Target, bacterial S-adenosylmethionine decarboxylase proenzyme: MGKALGRHILLELSGCPYALLNDVEYVRKSLLEAAERAQVTIISDSFNMFNPHGVSGMVIIAESHISIHTWPEYGYAAIDVFTCGDSALPERAVEYLVEAFQPEEYTTYVVKRGILREEIPQAACEIDTRRVSCAG

Starting binder, a nanobody numbered sequentially along its chain: QVQLQESGGGLVQAGGSLRLSCAASGSISNIASMGWYRQAPGKQRELLASILSSGRTHYADSVKDRFTISRDNAKNTVYLQINSLKPEDTAVYYCNSFVKPEELPFTHYWGQGTQVTVSS

Co-folded model of the target and the binder:
Amino acid sequence: MGKALGRHILLELSGCPYALLNDVEYVRKSLLEAAERAQVTIISDSFNMFNPHGVSGMVIIAESHISIHTWPEYGYAAIDVFTCGDSALPERAVEYLVEAFQPEEYTTYVVKRGILREEIPQAACEIDTRRVSCAG
Amino acid sequence: QVQLQESGGGLVQAGGSLRLSCAASGSISNIASMGWYRQAPGKQRELLASILSSGRTHYADSVKDRFTISRDNAKNTVYLQINSLKPEDTAVYYCNSFVKPEELPFTHYWGQGTQVTVSS
Repeated sequence: MGKALGRHILLELSGCPYALLNDVEYVRKSLLEAAERAQVTIISDSFNMFNPHGVSGMVIIAESHISIHTWPEYGYAAIDVFTCGDSALPERAVEYLVEAFQPEEYTTYVVKRGILREEIPQAACEIDTRRVSCAG
Repeated sequence: QVQLQESGGGLVQAGGSLRLSCAASGSISNIASMGWYRQAPGKQRELLASILSSGRTHYADSVKDRFTISRDNAKNTVYLQINSLKPEDTAVYYCNSFVKPEELPFTHYWGQGTQVTVSS
């Protein structure tokens, strides 16, 4: 049973070629392809190129988002892939993004988001909790 | 393991052209991309062009109107056509492959390099 609403994969890319990280269209196309590989539904995207270098951008998906910020001057990119639902395959986005940006090293961190309490108070209304005024 | 052999470098006058070749051998089934880099004396190695296994290409801004990367899958060879050469293009040109071995992380493999010298 999925007790968490979503999975948030943080991807650290180090030692990437400058030219790949400093090309806004390449970055945009790479995130869009990553979203398709993750079998998520793309809603929209927005990407910005900074002067003299760097790209920040996001792809909004029905399942949440994929985002990136690049520091081409350090060969570094910070990526997050946040998906909900059982059909999304965010690991496939991560693998594609590693392939596309060709880092010397990379690291992932997986965070479960939206961990919800599943216990239902037994005494309906001694329900203690919090300003909840049970009729009772 | 992937082995890369470059060829096609040499001396050329400004405005001229060369075609560099890179043949890949060894464990080539897991190559995710191949590309060309260059390194001039005292500078960092820089990516010029790459081609993904899907066929998608990328070029550095400094060369995108003059250089063309292509691939012959039957020969496991990539080419870099380098046109309208300028003295600042003088460098050692390296072939690179980016490979995902089945139980290892993605890894770069490099050729020995081929010298391109552009005289004015």

The site included the target's helical residues A19, L20, Y26, K29, S30 and E95 to A100, loop residues P17, D23, Q102 and P103, and strand residue Y106. Each mutant was compared with the baseline, the best design up to that point. All structures and binding effects described here were computed, not measured.

## Mutant 1

For H58->I/Y59->K/F106->S, predicted binding was sharply down, with no reliable pose. In CDR2, H58 had hydrogen-bonded to target D23 and the A19 backbone while resting against L20 and Y26; Y59 had no stable contact. In CDR3, F106 had lain against target E95, V98, E99 and Y106. Isoleucine cannot form those bonds and serine offers little surface, but the effects could not be separated.

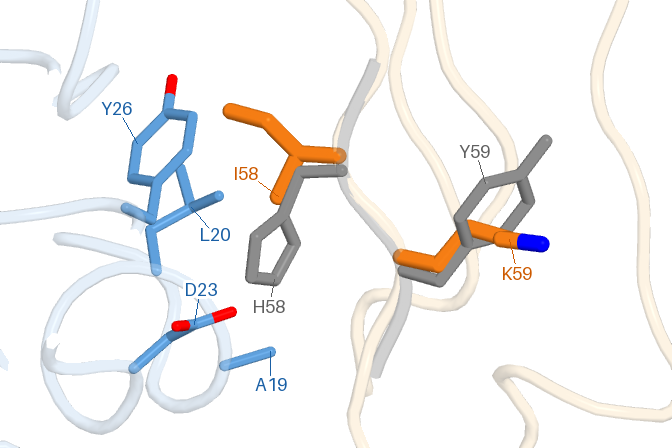
H58->I/Y59->K overlaid on the earlier pose near target A19, L20, D23 and Y26, with old side chains gray, new ones orange and target residues blue. Here and below, any dashes link polar atoms that lie close in one sampled model; the description keeps to bonds found in a majority of the models.

## Mutant 2

Predicted affinity after P105->V stood below the baseline's. This CDR3 proline had touched target Y106. Valine did not, and the neighboring binder F106 lost target E95, suggesting that proline's rigid ring had helped position the loop.

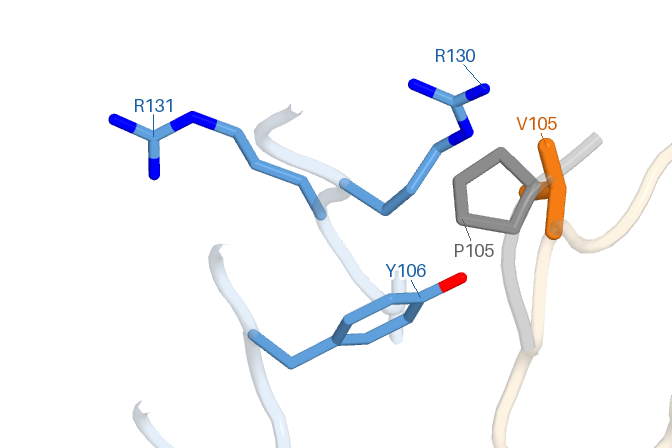
P105->V near target Y106, R130 and R131.

## Mutant 3

A32->H made for a much worse predicted binder, which could not be placed confidently. The CDR1 alanine had sat against target E99, where there was probably too little room for an imidazole ring.

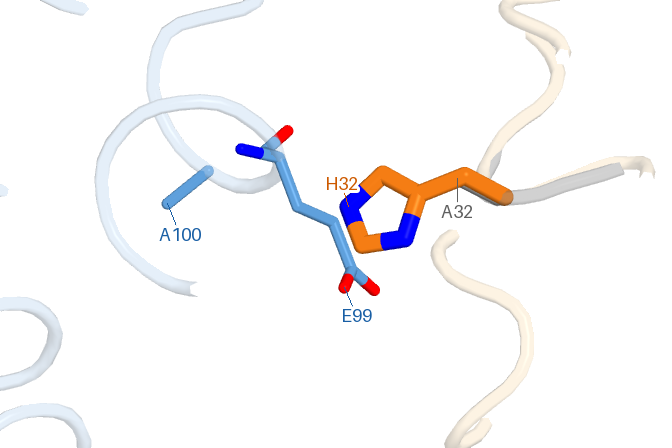
A32->H overlaid on the earlier pose near target E99 and A100.

## Mutant 4

With M34->I/F98->L/T107->E, computed binding fell steeply. In CDR3, F98 had covered target V98, E99, Q102 and P103; leucine kept only E99 and Q102. Binder positions 34 and 107 made no stable contact before or after, while binder L52 gained target Y96. Reduced coverage may have contributed, but no mutation was isolated.

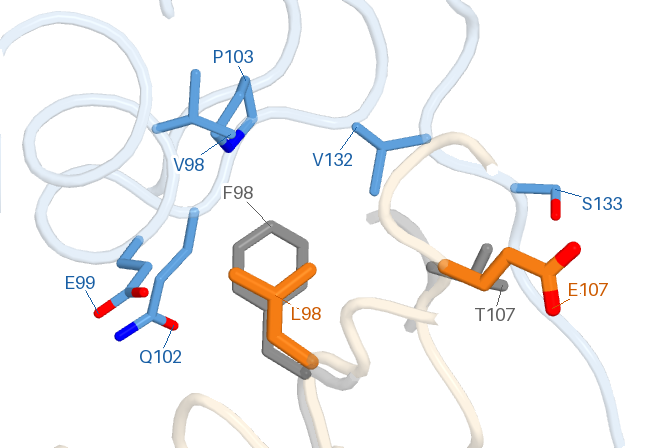
F98->L/T107->E near target V98, E99, Q102 and P103.

## Mutant 5

Modelled affinity after F106->W was about level with the baseline's. Tryptophan retained target V98, E99 and Y106 but not E95, and binder P105 lost target Y106. The larger ring apparently fitted without adding anything useful.

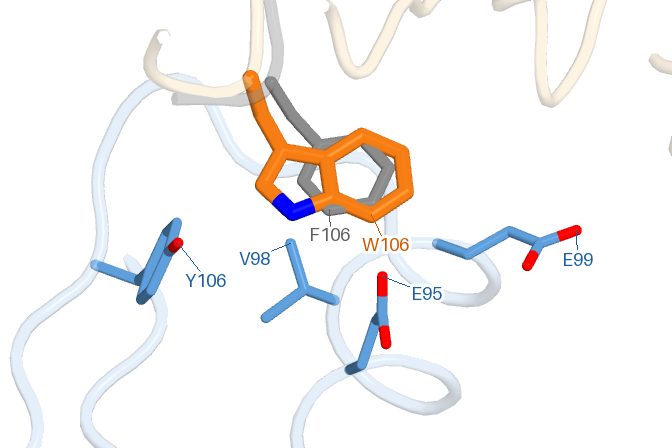
Binder F106->W near target E95, V98, E99 and Y106.

## Mutant 6

F106->Y made for a better predicted binder and became the baseline. Tyrosine stayed against target V98 and Y106 but gave up E95 and E99, so the contacts did not explain the gain. Its hydroxyl may have suited this partly acidic surface.

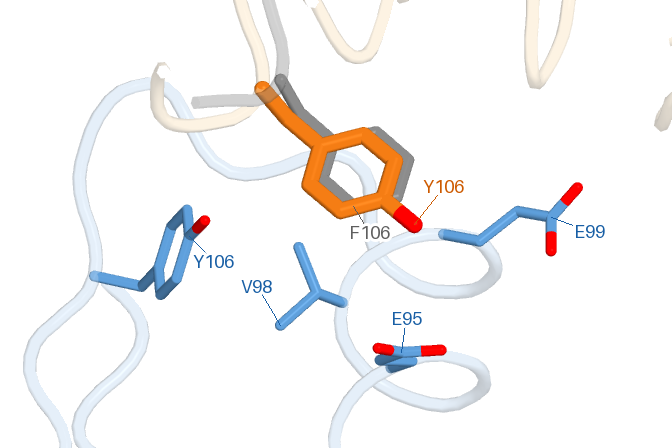
Binder F106->Y near target E95, V98, E99 and Y106.

## Mutant 7

For I28->T, predicted binding was essentially flat. Neither side chain at this CDR1 position engaged the target, consistent with tolerance of a smaller, more polar residue.

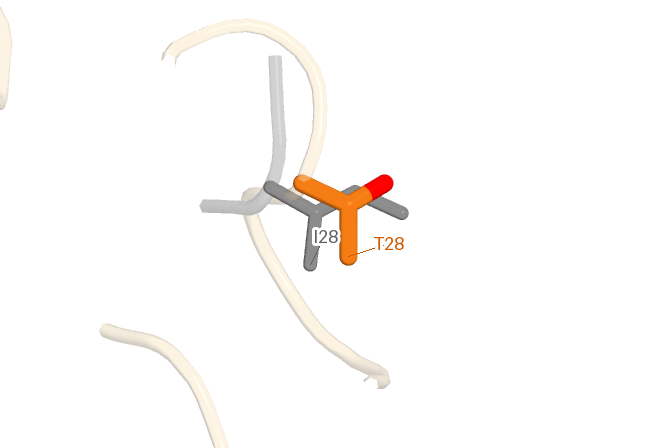
I28->T, with no target residue close enough to draw.

## Mutant 8

Computed affinity after S54->K stood below the baseline's. The CDR2 serine had made no stable contact, whereas lysine brought a positive charge near target R37, probably causing repulsion. Binder R56 also lost its contact with target K29.

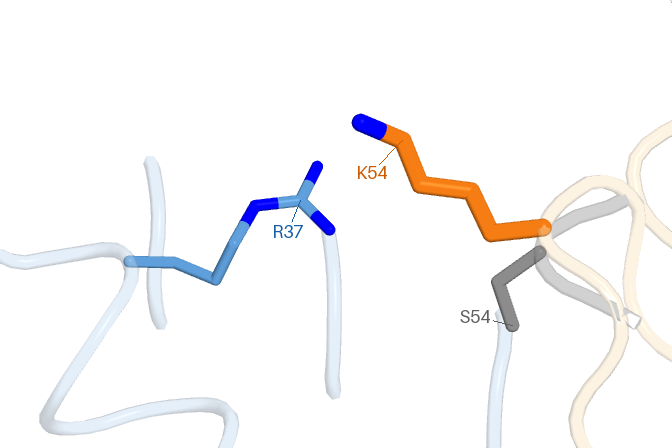
S54->K near target R37.

## Mutant 9

R56->M gave a better predicted binder and became the baseline. The CDR2 arginine had hydrogen-bonded to target S30 and Y96 and lain along Y26 and K29. Methionine gave up the bonds but kept Y26 and K29, and binder L52 gained target A100. A long, neutral chain plausibly preserved the packing without holding a positive charge beside the target's lysine.

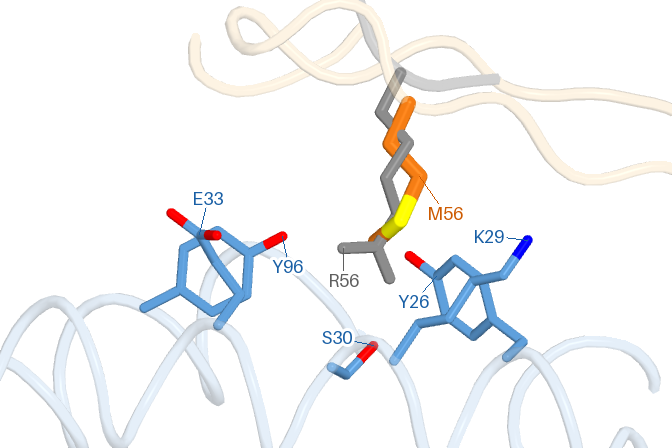
R56->M near target Y26, K29, S30 and Y96.

## Mutant 10

With M56->L, predicted binding was down. Leucine still met target Y26 but no longer K29, suggesting that this shorter, branched chain lacked methionine's reach.

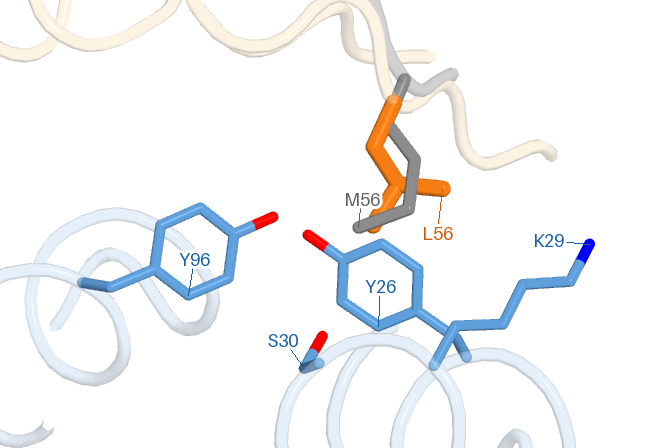
M56->L near target Y26, K29, S30 and Y96.

## Mutant 11

Modelled affinity after S33->V/M34->I/P105->V roughly matched the baseline's. In CDR1, S33 had only grazed target Q102, whereas valine settled against E99 and Q102; position 34 remained uninvolved. P105 had no stable contact in this baseline, and its replacement reached target Y106. Either the earlier cost of P105->V depended on context or the other mutations offset it.

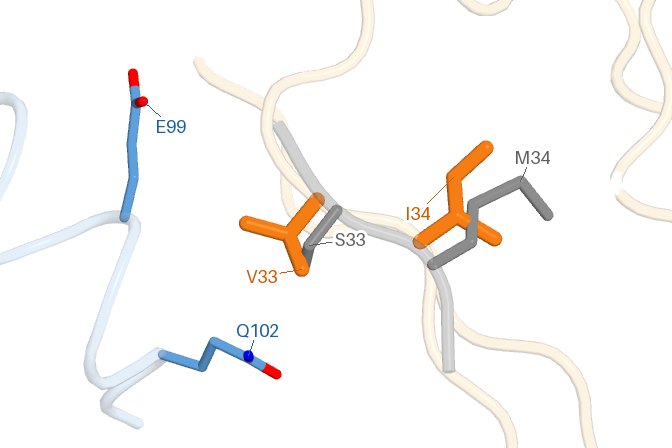
S33->V/M34->I near target E99 and Q102.

## Mutant 12

F98->I made for a far worse predicted binder, with no dependable pose. Isoleucine, branched close to the backbone, probably could not reproduce the flat ring's fit across target V98, E99, Q102 and P103.

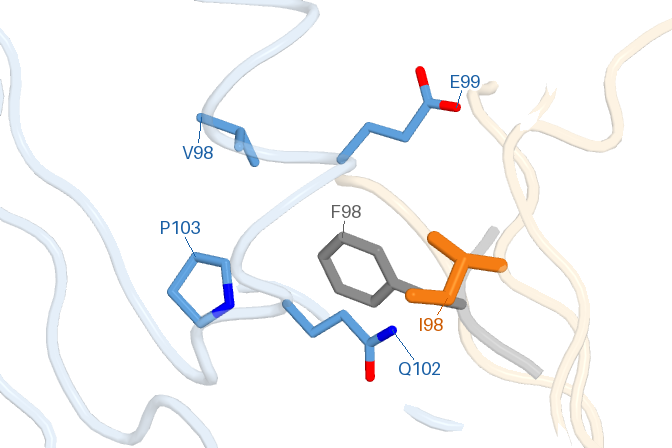
F98->I near target V98, E99, Q102 and P103.

## Mutant 13

For S33->A/F98->L/E103->I, computed binding was about flat. Alanine made firmer contact with target Q102 than serine had, while leucine again kept E99 and Q102 but lost V98 and P103. Binder position 103 stayed out of contact, and binder K100 gained a salt bridge to target E95. These gains may have compensated for the lost ring, so F98->L alone could not be blamed for mutant 4.

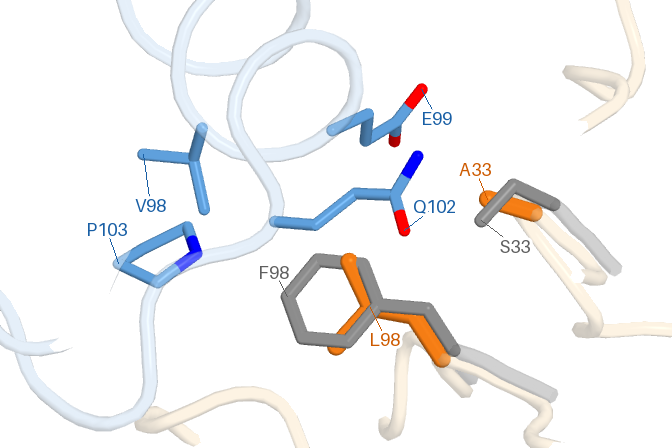
F98->L/S33->A near target V98, E99, Q102 and P103.

## Mutant 14

Predicted affinity after L52->A stood far below the baseline's. The CDR2 leucine had rested on target A100, which alanine did not reach. Binder S33 gained a hydrogen bond to target Q102, but this apparently could not replace the lost hydrophobic bulk.

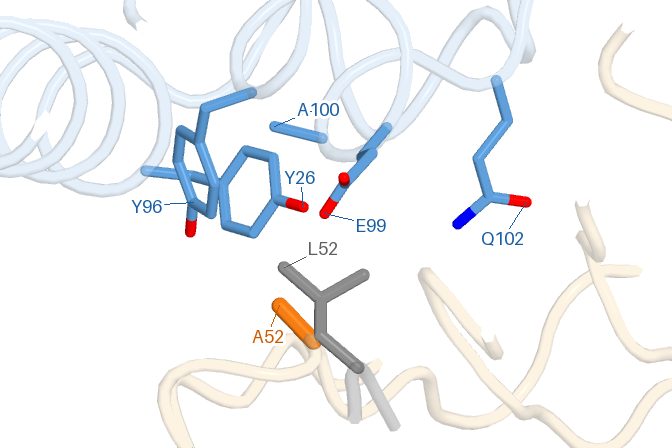
L52->A near target Y26, Y96, E99, A100 and Q102.

## Mutant 15

S33->A/S54->T/T57->I made for a better predicted binder and became the baseline. A33 again sat against target Q102. T54, like serine, only brushed target R37 and Y96, and I57 lost threonine's marginal contact with target Y26. Closer packing at Q102 was a possible cause, although no mutation was tested alone.

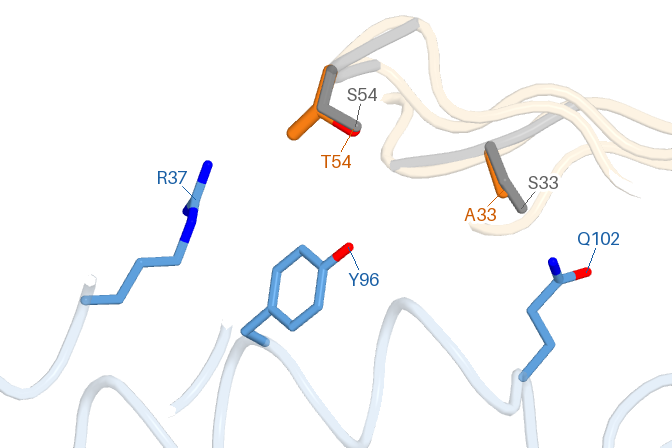
S33->A/S54->T near target R37, Y96 and Q102.

## Mutant 16

With S50->G/P105->A/Y106->N, predicted binding was down and the pose shifted. In the baseline, S50 had skimmed target L20 and Q102, and P105 had touched target R130. Binder Y106 had contacted target V98, E99 and Y106 and hydrogen-bonded to E99. None of the smaller replacements held a stable contact.

Elsewhere, binder H58 lost its bond to the target A19 backbone, F98 lost target V98, and L47 moved from target P17 to A19. New contacts from binder T54 to target Y96 and binder K100 to target V98 apparently did not compensate.

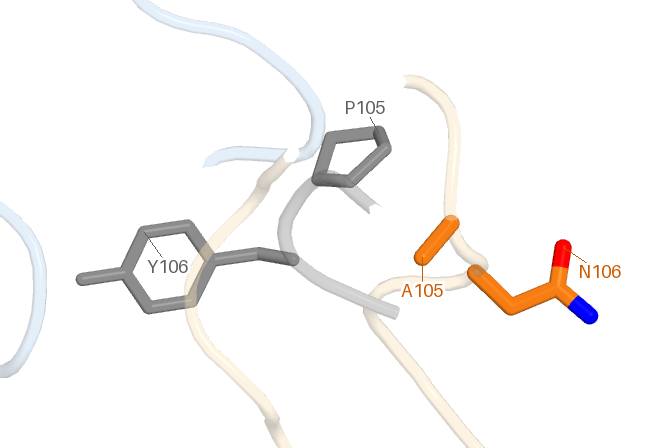
Binder Y106->N/P105->A, with the old binder overlaid on the new pose and no target residue close enough to draw.

## Final design

The best design was mutant 15: QVQLQESGGGLVQAGGSLRLSCAASGSISNIAAMGWYRQAPGKQRELLASILSTGMIHYADSVKDRFTISRDNAKNTVYLQINSLKPEDTAVYYCNSFVKPEELPYTHYWGQGTQVTVSS

It carried S33->A/S54->T/R56->M/T57->I/F106->Y and was predicted to bind far better than the starting nanobody, with a confidently modelled interface.

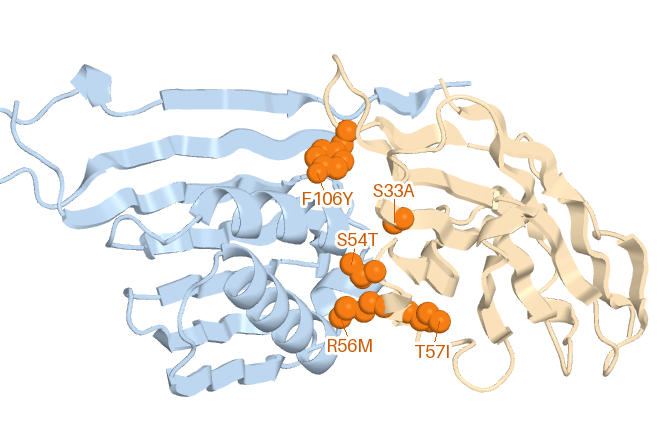
The final complex, with the target pale blue, the binder pale orange and side chains differing from the start as orange spheres.

## What the predictions favored

In CDR3, the predictions favored phenylalanine at binder position 98, spanning target V98, E99, Q102 and P103, and an aromatic residue at 106, preferably tyrosine. Proline was the safer choice at 105. In CDR2, they favored leucine at 52 against target Y96 and A100, and a long, neutral methionine at 56 along target Y26 and K29. In CDR1, alanines at 32 and 33 fitted against target E99 and Q102, although 33 was changed only in combination.

Other final contacts were never tested individually. Binder H58 hydrogen-bonded to target A19 and D23, framework L47 covered target P17 and L20, and binder K100 paired with target E95. Binder H108 bonded to the backbone of target Q102, P103, S133 and A135, while binder Y109 and W110 rested on target A135 and C134.

The predictions disfavored histidine's bulk at binder position 32, a small residue at 52, isoleucine at 98, a shorter branched chain at 56, and positive charge at 54 or 56 near target R37 and K29.